# A minibinder against a MarR family regulator

A histidine stood on a strand in the middle of the binding site, its ring able both to pack against neighbors and to form hydrogen bonds. It belonged to the target, a DNA-binding MarR family transcriptional regulator from Burkholderiaceae. Everything said here about binding comes from computed structures and outcomes, with nothing measured.

Target sequence: MIKTMEKRRTPLAKQAGSTKTGAPPSRVSYVVGQLDRLLKRSLIDVLGEFGLTLPQFTALSVISASGAMTNAKLAERSFITPQSANEVVKTMEANGWVGRVGHPTHGRLIHLFLTDEGRRVLRECDSAIDALEASMLDGVTEIPVDTLRKVLQRCVSNLRG

Starting binder: SMTPNNLLFVMPSIREDLRENPDELAPEEIREISRLIEIAQKALADDSDAAAEIFDEIQRILS

Predicted complex (target, then binder):
């Protein structure tokens, strides 16, 4: 018997035909995509309350993790062009969040660090993002959050190659 | 001016970058910056003002 539905009909016929509301369950990849779009929109809204864009928040986070870094390293770790990194840094410096040392025009010799105001803004954003995550996970009791994180991390690893 | 905490991280960042990219400055400039970093790092815990003054010189050479 081929791959057809000619299995024991009673159990499979009930599953296949009688219990659906007209559509099969969504693929996991579809649900992840829906969550990603909603979460990104919510992140942009949260960051906007502090006057940050998502690229600026990413840059502050990357610099904070190392304490200091060159503009070239920031671009590399943020997966953006050196030109985009320079533009993001210029705005963050104008806002008082990032300081720089080194050669004023030679990008490889410029080292970036967070000001006290930059650290404060980052902490407030992190707190607001924690609240957003808690809201997203509200009522999730089927598995521990750490287990959910590990499962998703494995999925990322499987696709990264 | 730089906080002591920022100096703690910025000076190793400069040293590592110059090690990886030795052609960015003249060899004598790299030697002088390396010497000044060692002195500033040694001073940082006990005399952060002295460390910051030394760092001003490092920044002048980098500029």
């Amino acid at each position: 018997m081929i791959k057809t539905m000619e299995k024991r009909r009673t159990p499979l016929a009930k599953q296949a035909g009688s219990t659906k509301t007209g559509a099969p369950p969504s693929r996991v990849s579809y649900v992840v995509g829906q969550l990603d779009r909603l979460l990104k929109r919510s992140l942009i809204d949260v960051l906007g309350e502090f006057g940050l864009t998502l690229p600026q928040f990413t840059a502050l986070s990357v610099i904070s993790a190392s304490g200091a870094m060159t503009n070239a390293k920031l671009a590399e770790r943020s997966f953006i062009t050196p030109q985009s990194a320079n533009e993001v840094v210029k705005t963050m410096e104008a806002n008082g969040w990032v300081g720089r040392v080194g050669h004023p025009t030679h990008g490889r010799l410029i080292h970036l660090f967070l000001t006290d105001e930059g650290r404060r803004v980052l902490r407030e954003c992190d707190s607001a993002i924690d609240a957003l995550e808690a809201s997203m996970l509200d009522g999730v009791t089927e598995i521990p959050v750490d287990t959910l994180r590990k499962v998703l991390q494995r999925c990322v690893s499987n696709l990264r190659g | 001016s730089m906080t002591p905490n920022n100096l703690l991280f910025v000076m190793p960042s400069i040293r590592e970058d110059l090690r990886e990219n030795p052609d960015e400055l003249a060899p004598e400039e790299i030697r002088e910056i390396s010497r000044l970093i060692e002195i500033a790092q040694k001073a940082l815990a006990d005399d952060s003002d002295a460390a910051a003054e030394i760092f001003d010189e490092i920044q002048r050479i980098l500029s």

That histidine was the target's H111. Binder helix 1 ran past it, from F113 and L114 at one end, by G67, A68 and T70, to K73. The following binder loop met the target's H106, R108 and L109, while helix 3 rested on V101 and G102. Throughout, positions up to 63 are the binder's and higher numbers are the target's. A script chose the swaps, and each design was built from and compared with the incumbent, the best so far.

## L to F at position 18, N to R at position 21

The binder's L18, on helix 1, grazed L109, and N21, in the loop, packed against R108 and hydrogen-bonded to it. The model found this design far less likely to bind and could not place it reliably. An arginine facing the target's arginine may have been repelled, though the bulky phenylalanine was also a suspect.

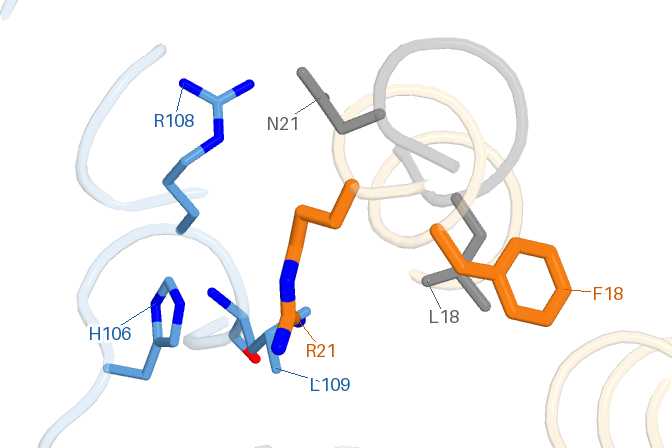
L to F at position 18 and N to R at position 21, overlaid on the earlier pose near R108 and L109, with old side chains gray, new ones orange and target residues blue. Only one of the repeated predictions is pictured each time, with dashes for its possible hydrogen bonds; the description keeps to bonds found in a majority of the models.

## N to E at position 5, I to S at position 14, E to Q at position 24

On helix 1, N5 brushed R119 and I14 packed against H111. In the loop, E24 hydrogen-bonded to H106 and lay against R108 in a salt bridge. The swaps were expected to hurt badly, and no dependable pose emerged. Losing the nonpolar cover on H111 was one plausible cause, inseparable here from the charge changes.

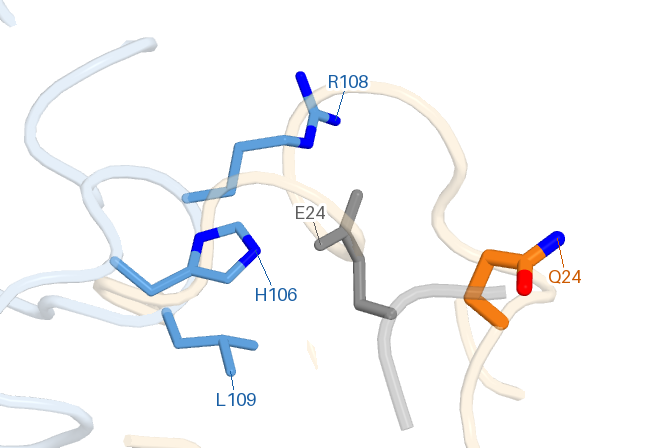
E to Q at position 24, overlaid on the earlier pose near H106, R108 and L109.

## F to A at position 9, D to T at position 17

Both positions lay on helix 1, F9 against G67 and D17 against T70 and H111. The modelled interface improved, making this the incumbent. A9 and T17 kept the same partners. Alanine may have let the helix settle closer to the glycine, or threonine may have been easier to bury than a charge.

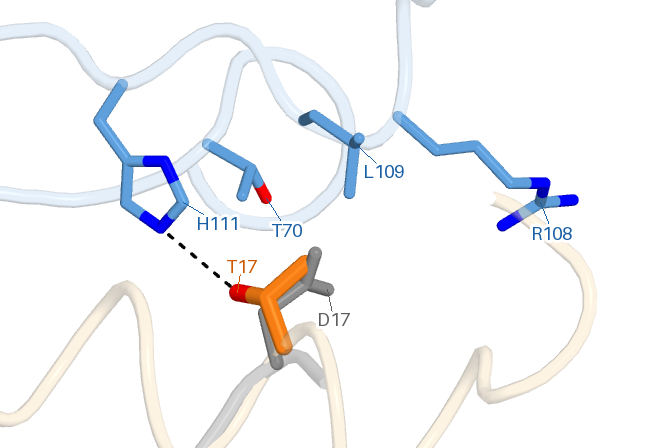
D to T at position 17, with T70, R108, L109 and H111.

## S to Q at position 63

The binder's terminal S63 only skimmed G102 and H103. Predicted binding hardly moved, and the incumbent stayed. Q63 made a backbone hydrogen bond to H103, probably worth little at a flexible chain end.

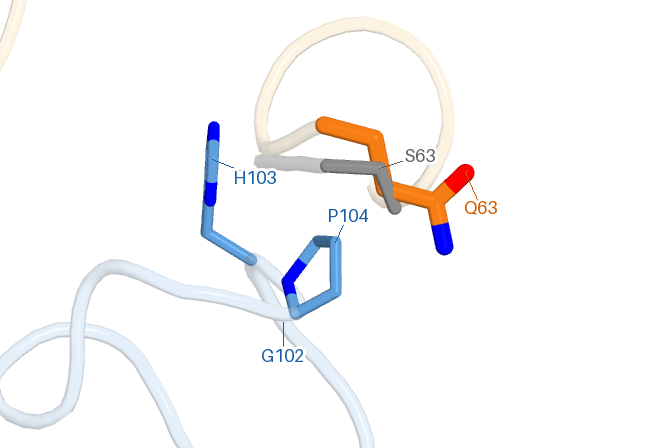
S to Q at position 63, with G102, H103 and P104.

## N to D at position 21, D to A at position 56

Loop residue N21 now touched R108 only lightly, and D56, on helix 3, had no lasting target contact. By the model, the design was less likely to bind. D21 formed a salt bridge with R108, but the binder's L25 came off L109. An exposed ion pair may not have repaid the lost packing, although A56 could also have contributed.

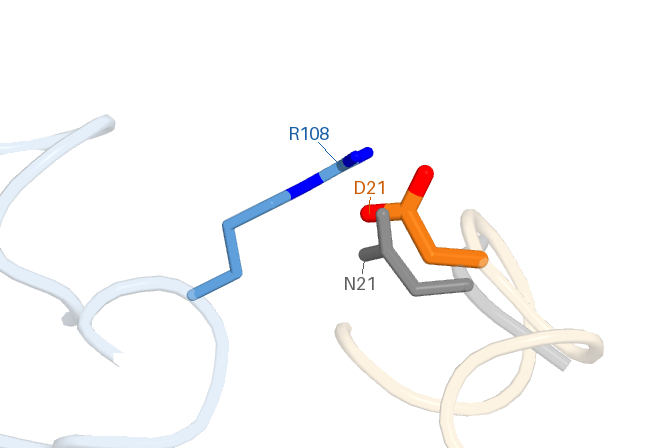
N to D at position 21, with R108.

## E to A at position 16, L to M at position 25

E16, on helix 1, had a salt bridge to K73, and loop residue L25 packed against L109. The modelled interface was about as good as before, so neither swap was kept. A16 lost the bridge, M25 barely reached L109 and E24 stopped packing on R108, while Q59 settled against G102. Either the lost contacts mattered little or the gain offset them.

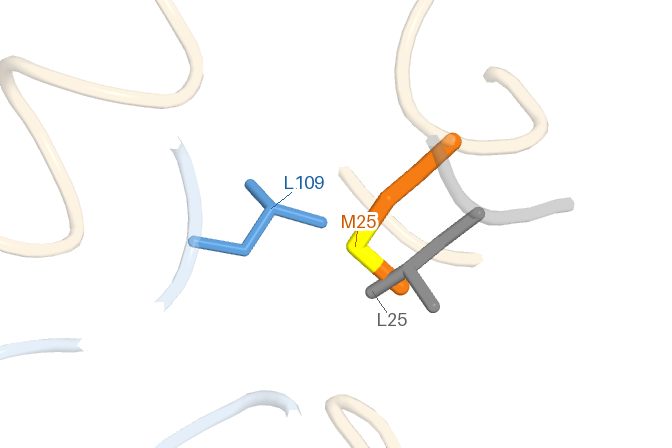
L to M at position 25, with L109.

## E to V at position 24, I to T at position 33

E24 lay against R108 and L109, whereas I33, on helix 2, had no steady partner on the target. These swaps were expected to help and entered the incumbent. V24 packed on L109 as L25 withdrew, and Q59 gained contact with G102. Valine was a natural nonpolar partner for leucine, but T33, still off the interface, may have acted indirectly.

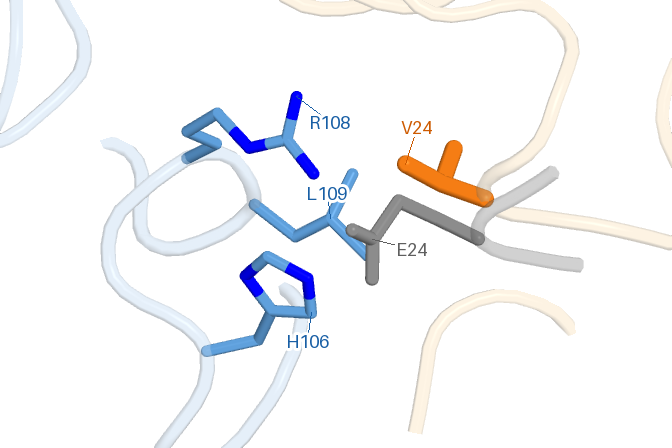
E to V at position 24, with H106, R108 and L109.

## I to T at position 14, T to S at position 17

I14 and T17, a helical turn apart, both packed against H111. The predicted interface deteriorated sharply, leaving no trustworthy pose. Each swap removed nonpolar bulk, so together they probably left the target's histidine poorly covered.

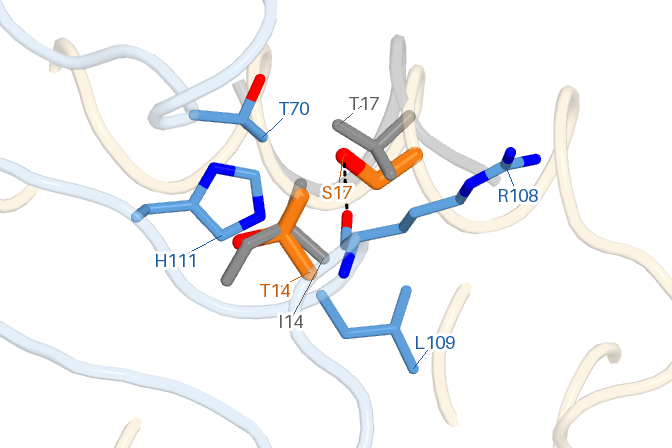
I to T at position 14 and T to S at position 17, with T70, R108, L109 and H111.

## N to H at position 21

In the incumbent's loop, N21 again hydrogen-bonded to R108 and packed against it. This single swap made binding more likely by the model and was carried forward. H21 kept the packing without the hydrogen bond, and T17 eased off H111. A flat, largely uncharged ring may have suited the arginine's planar tip better than an amide did.

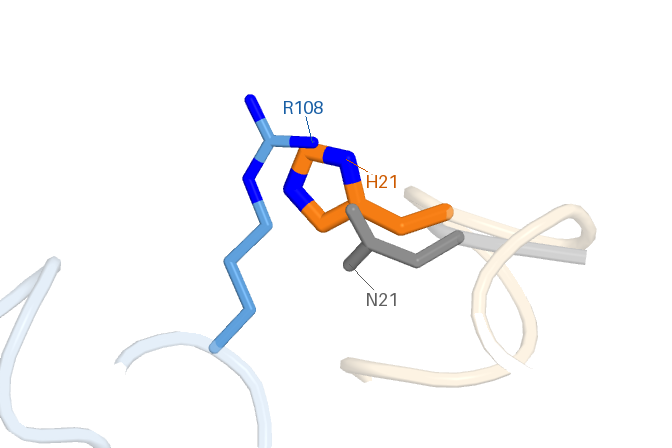
N to H at position 21, with R108.

## S to Y at position 13

S13, midway along helix 1, nestled against A68 and hydrogen-bonded to H111. Tyrosine was expected to hurt severely, and the binder could no longer be positioned with confidence. The space probably had room for a small hydroxyl side chain but not for a ring.

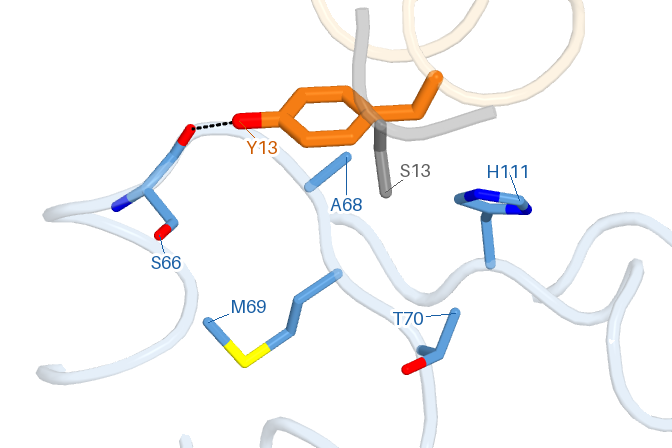
S to Y at position 13, with A68, M69, T70 and H111.

## A to S at position 9, T to Y at position 17, Q to M at position 59

A9 sat against G67, and T17 grazed T70, R108, L109 and H111. On helix 3, Q59 packed against G102 and hydrogen-bonded to its backbone. The design was far less likely to bind, by the model, and had no reliable pose. Tyrosine may have crowded its neighbors, and methionine could not supply glutamine's hydrogen bond, but no swap was tested alone.

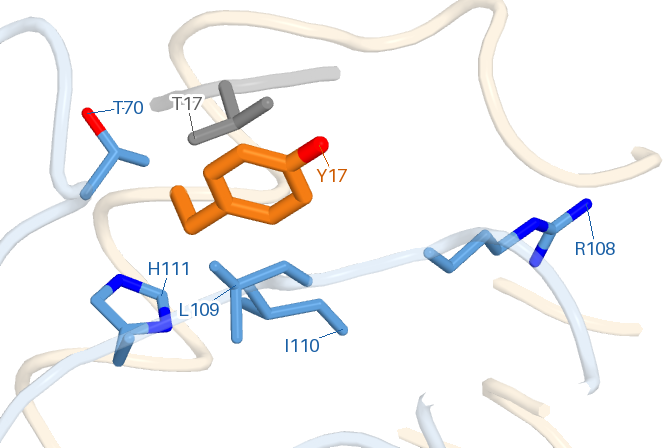
T to Y at position 17, with T70, R108, L109 and H111.

## E to Q at position 20, Q to E at position 59

E20, on helix 1, formed a salt bridge with K73, and Q59 held G102 through packing and a backbone hydrogen bond. The modelled interface deteriorated. Q20 scarcely touched K73, and E16 lost its bridge as well. E59 kept the hydrogen bond but packed on V101 instead. Leaving the lysine unpaired may have been costly, as may setting a charge beside valine.

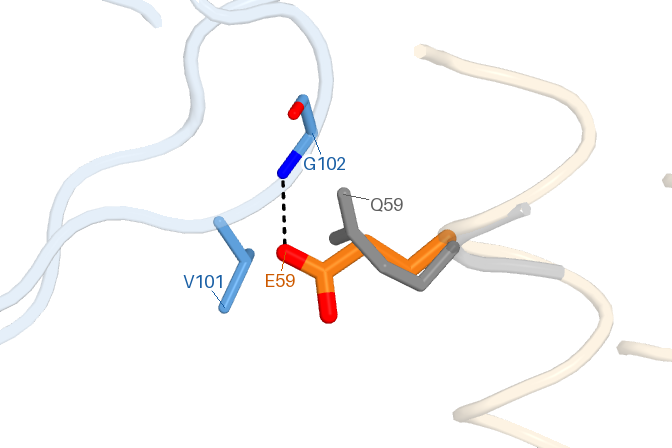
Q to E at position 59, with V101 and G102.

## P to A at position 12, I to E at position 39, Q to E at position 41

Neither P12, on helix 1, nor I39 and Q41, on helix 2, touched the target consistently. The swaps were expected to help, and the design became the incumbent. The new residues also stayed clear of the target, but N6 regained a hydrogen bond to the backbone of L114. Direct contacts did not explain the gain, though removing a proline may have steadied the binding helix.

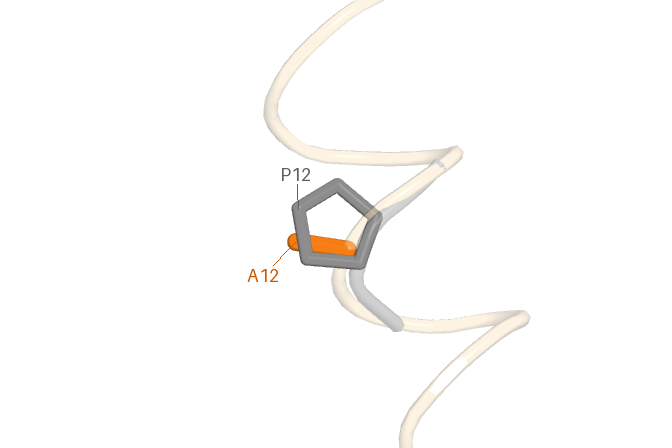
P to A at position 12, with no target residue close enough to draw.

## L to H at position 62, S to D at position 63

L62, at the end of helix 3, packed against G102, and S63 skimmed G102, H103 and P104. The model rated binding less likely. H62 only brushed H103 and L109, and D63 remained peripheral. T17 gained packing on T70, but Q59 lost it on G102, suggesting that the more polar helix end sat less snugly on the target's loop.

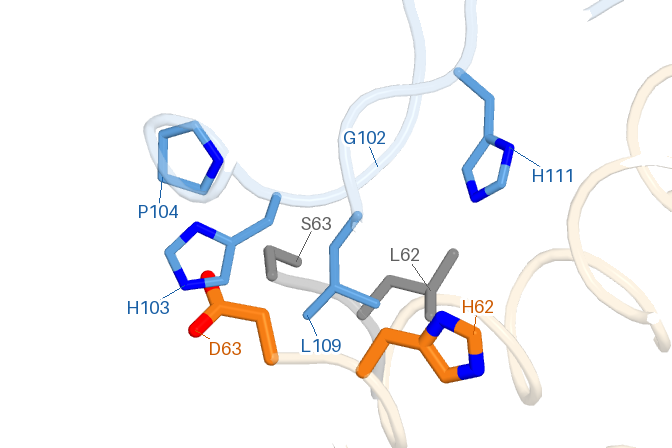
L to H at position 62 and S to D at position 63, with G102, H103, P104 and L109.

## T to L at position 17

T17 made light contact with T70, R108 and H111. With leucine there, the modelled interface deteriorated greatly. L17 packed against L109 and S63 against H103, but V24 left R108, and Q59 traded its hold on G102 for V101. The larger, wholly nonpolar side chain seemed to win a local contact by shifting the rest of the binder.

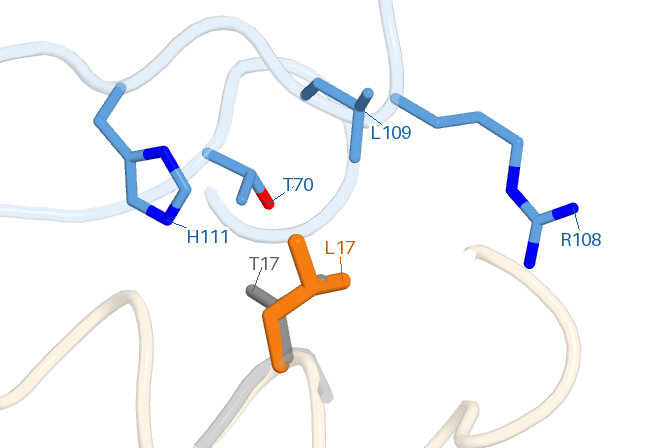
T to L at position 17, with T70, R108, L109 and H111.

## H to Q at position 21, L to N at position 62

H21 rested on R108, and L62 on G102. This pair was expected to hurt greatly. Q21 found no steady partner, while N62 moved to L109 and made a backbone-to-backbone hydrogen bond with R108. New contacts appeared, including a salt bridge from the binder's E29 to R108, but V10 left V101, E16 left K73 and V24 left R108. The binder had apparently slid into a poorer arrangement.

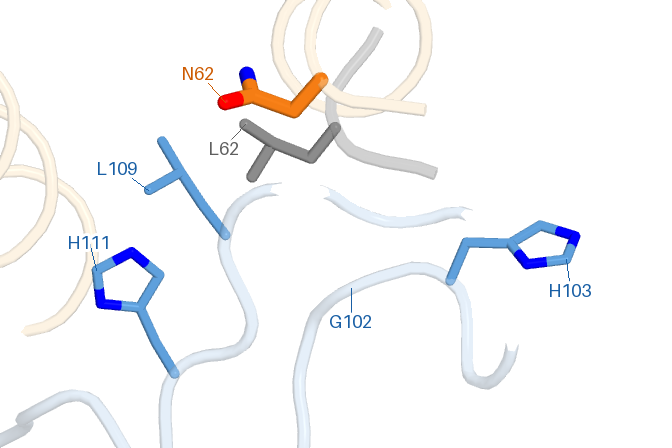
L to N at position 62, with G102, H103, L109 and H111.

## T to V at position 17, F to Y at position 55

T17 lightly touched T70, R108 and H111, and F55, on helix 3, packed against V101. By the model, binding became much less likely. V17 and Y55 kept those contacts, S13 packed on H111 and D23 paired with R108, yet Q59 and L62 both stopped packing on G102. Removing one hydroxyl and adding another may have tilted helix 3, though the contacts did not show which swap mattered.

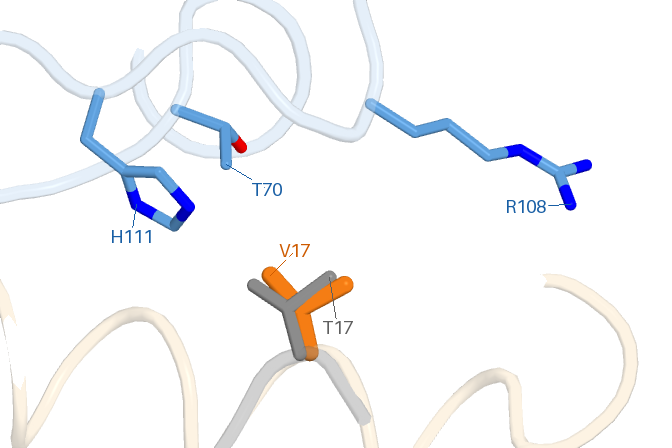
T to V at position 17, with T70, R108 and H111.

## N to P at position 6, A to F at position 9, T to D at position 17

Along helix 1, N6 packed on F113 and hydrogen-bonded to the backbone of L114, A9 met G67, and T17 grazed T70, R108 and H111. Predicted binding deteriorated steeply, with no credible pose. The starting binder had accommodated F9 and D17, which cast suspicion on proline, unable to make asparagine's hydrogen bond and liable to distort the helix.

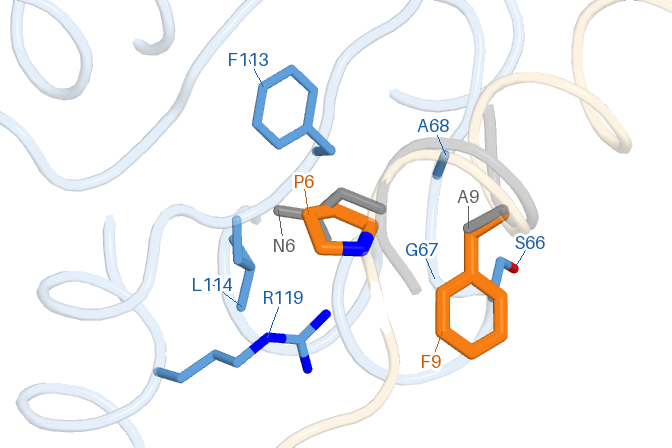
N to P at position 6 and A to F at position 9, with G67, A68, F113, L114 and R119.

## The final design

The best design was the incumbent formed by the swaps at positions 12, 39 and 41, which also carried A9, T17, H21, V24 and T33. It was far more likely to bind than the starting binder, by the model, and its interface was predicted with confidence.

Final binder: SMTPNNLLAVMASIRETLREHPDVLAPEEIRETSRLIEEAEKALADDSDAAAEIFDEIQRILS

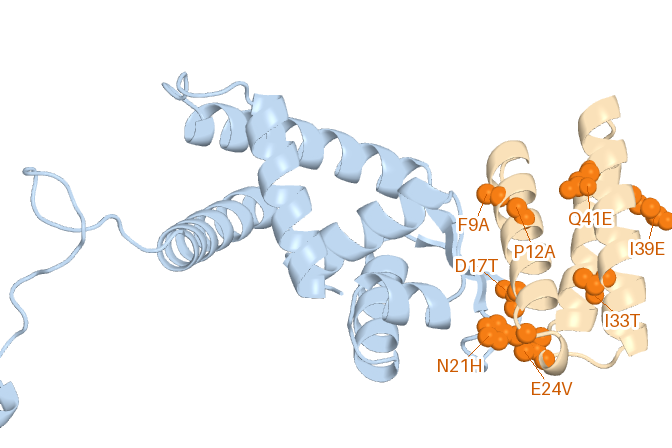
The whole final complex, with the target pale blue, the binder pale orange and side chains that differ from the start as orange spheres.

## What the predictions favored at this site

The predictions favored a closely fitted helix 1, with nonpolar M2 and V10 on the target's V101 and F113, and N6 bonding to the backbone of L114. Small A9 faced G67, while the hydroxyl of S13 and the nonpolar I14 met H111. Threonine was preferred at position 17, although only leucine was tried there alone. Acidic residues paired with K73, with E16 apparently dispensable when E20 was kept.

In the binder's loop, the model favored packing over added salt bridges, with the ring of H21 on R108 and V24 on R108 and L109. On helix 3, it favored F55 on V101, and Q59 and nonpolar L62 on G102.

The changes to avoid were an aromatic ring at position 13 and leucine at 17. On the weaker evidence of combined swaps, so were smaller polar residues at 14, polar residues at 62, a full charge at 21 and proline at 6. A new contact was seldom expected to help when it displaced existing packing.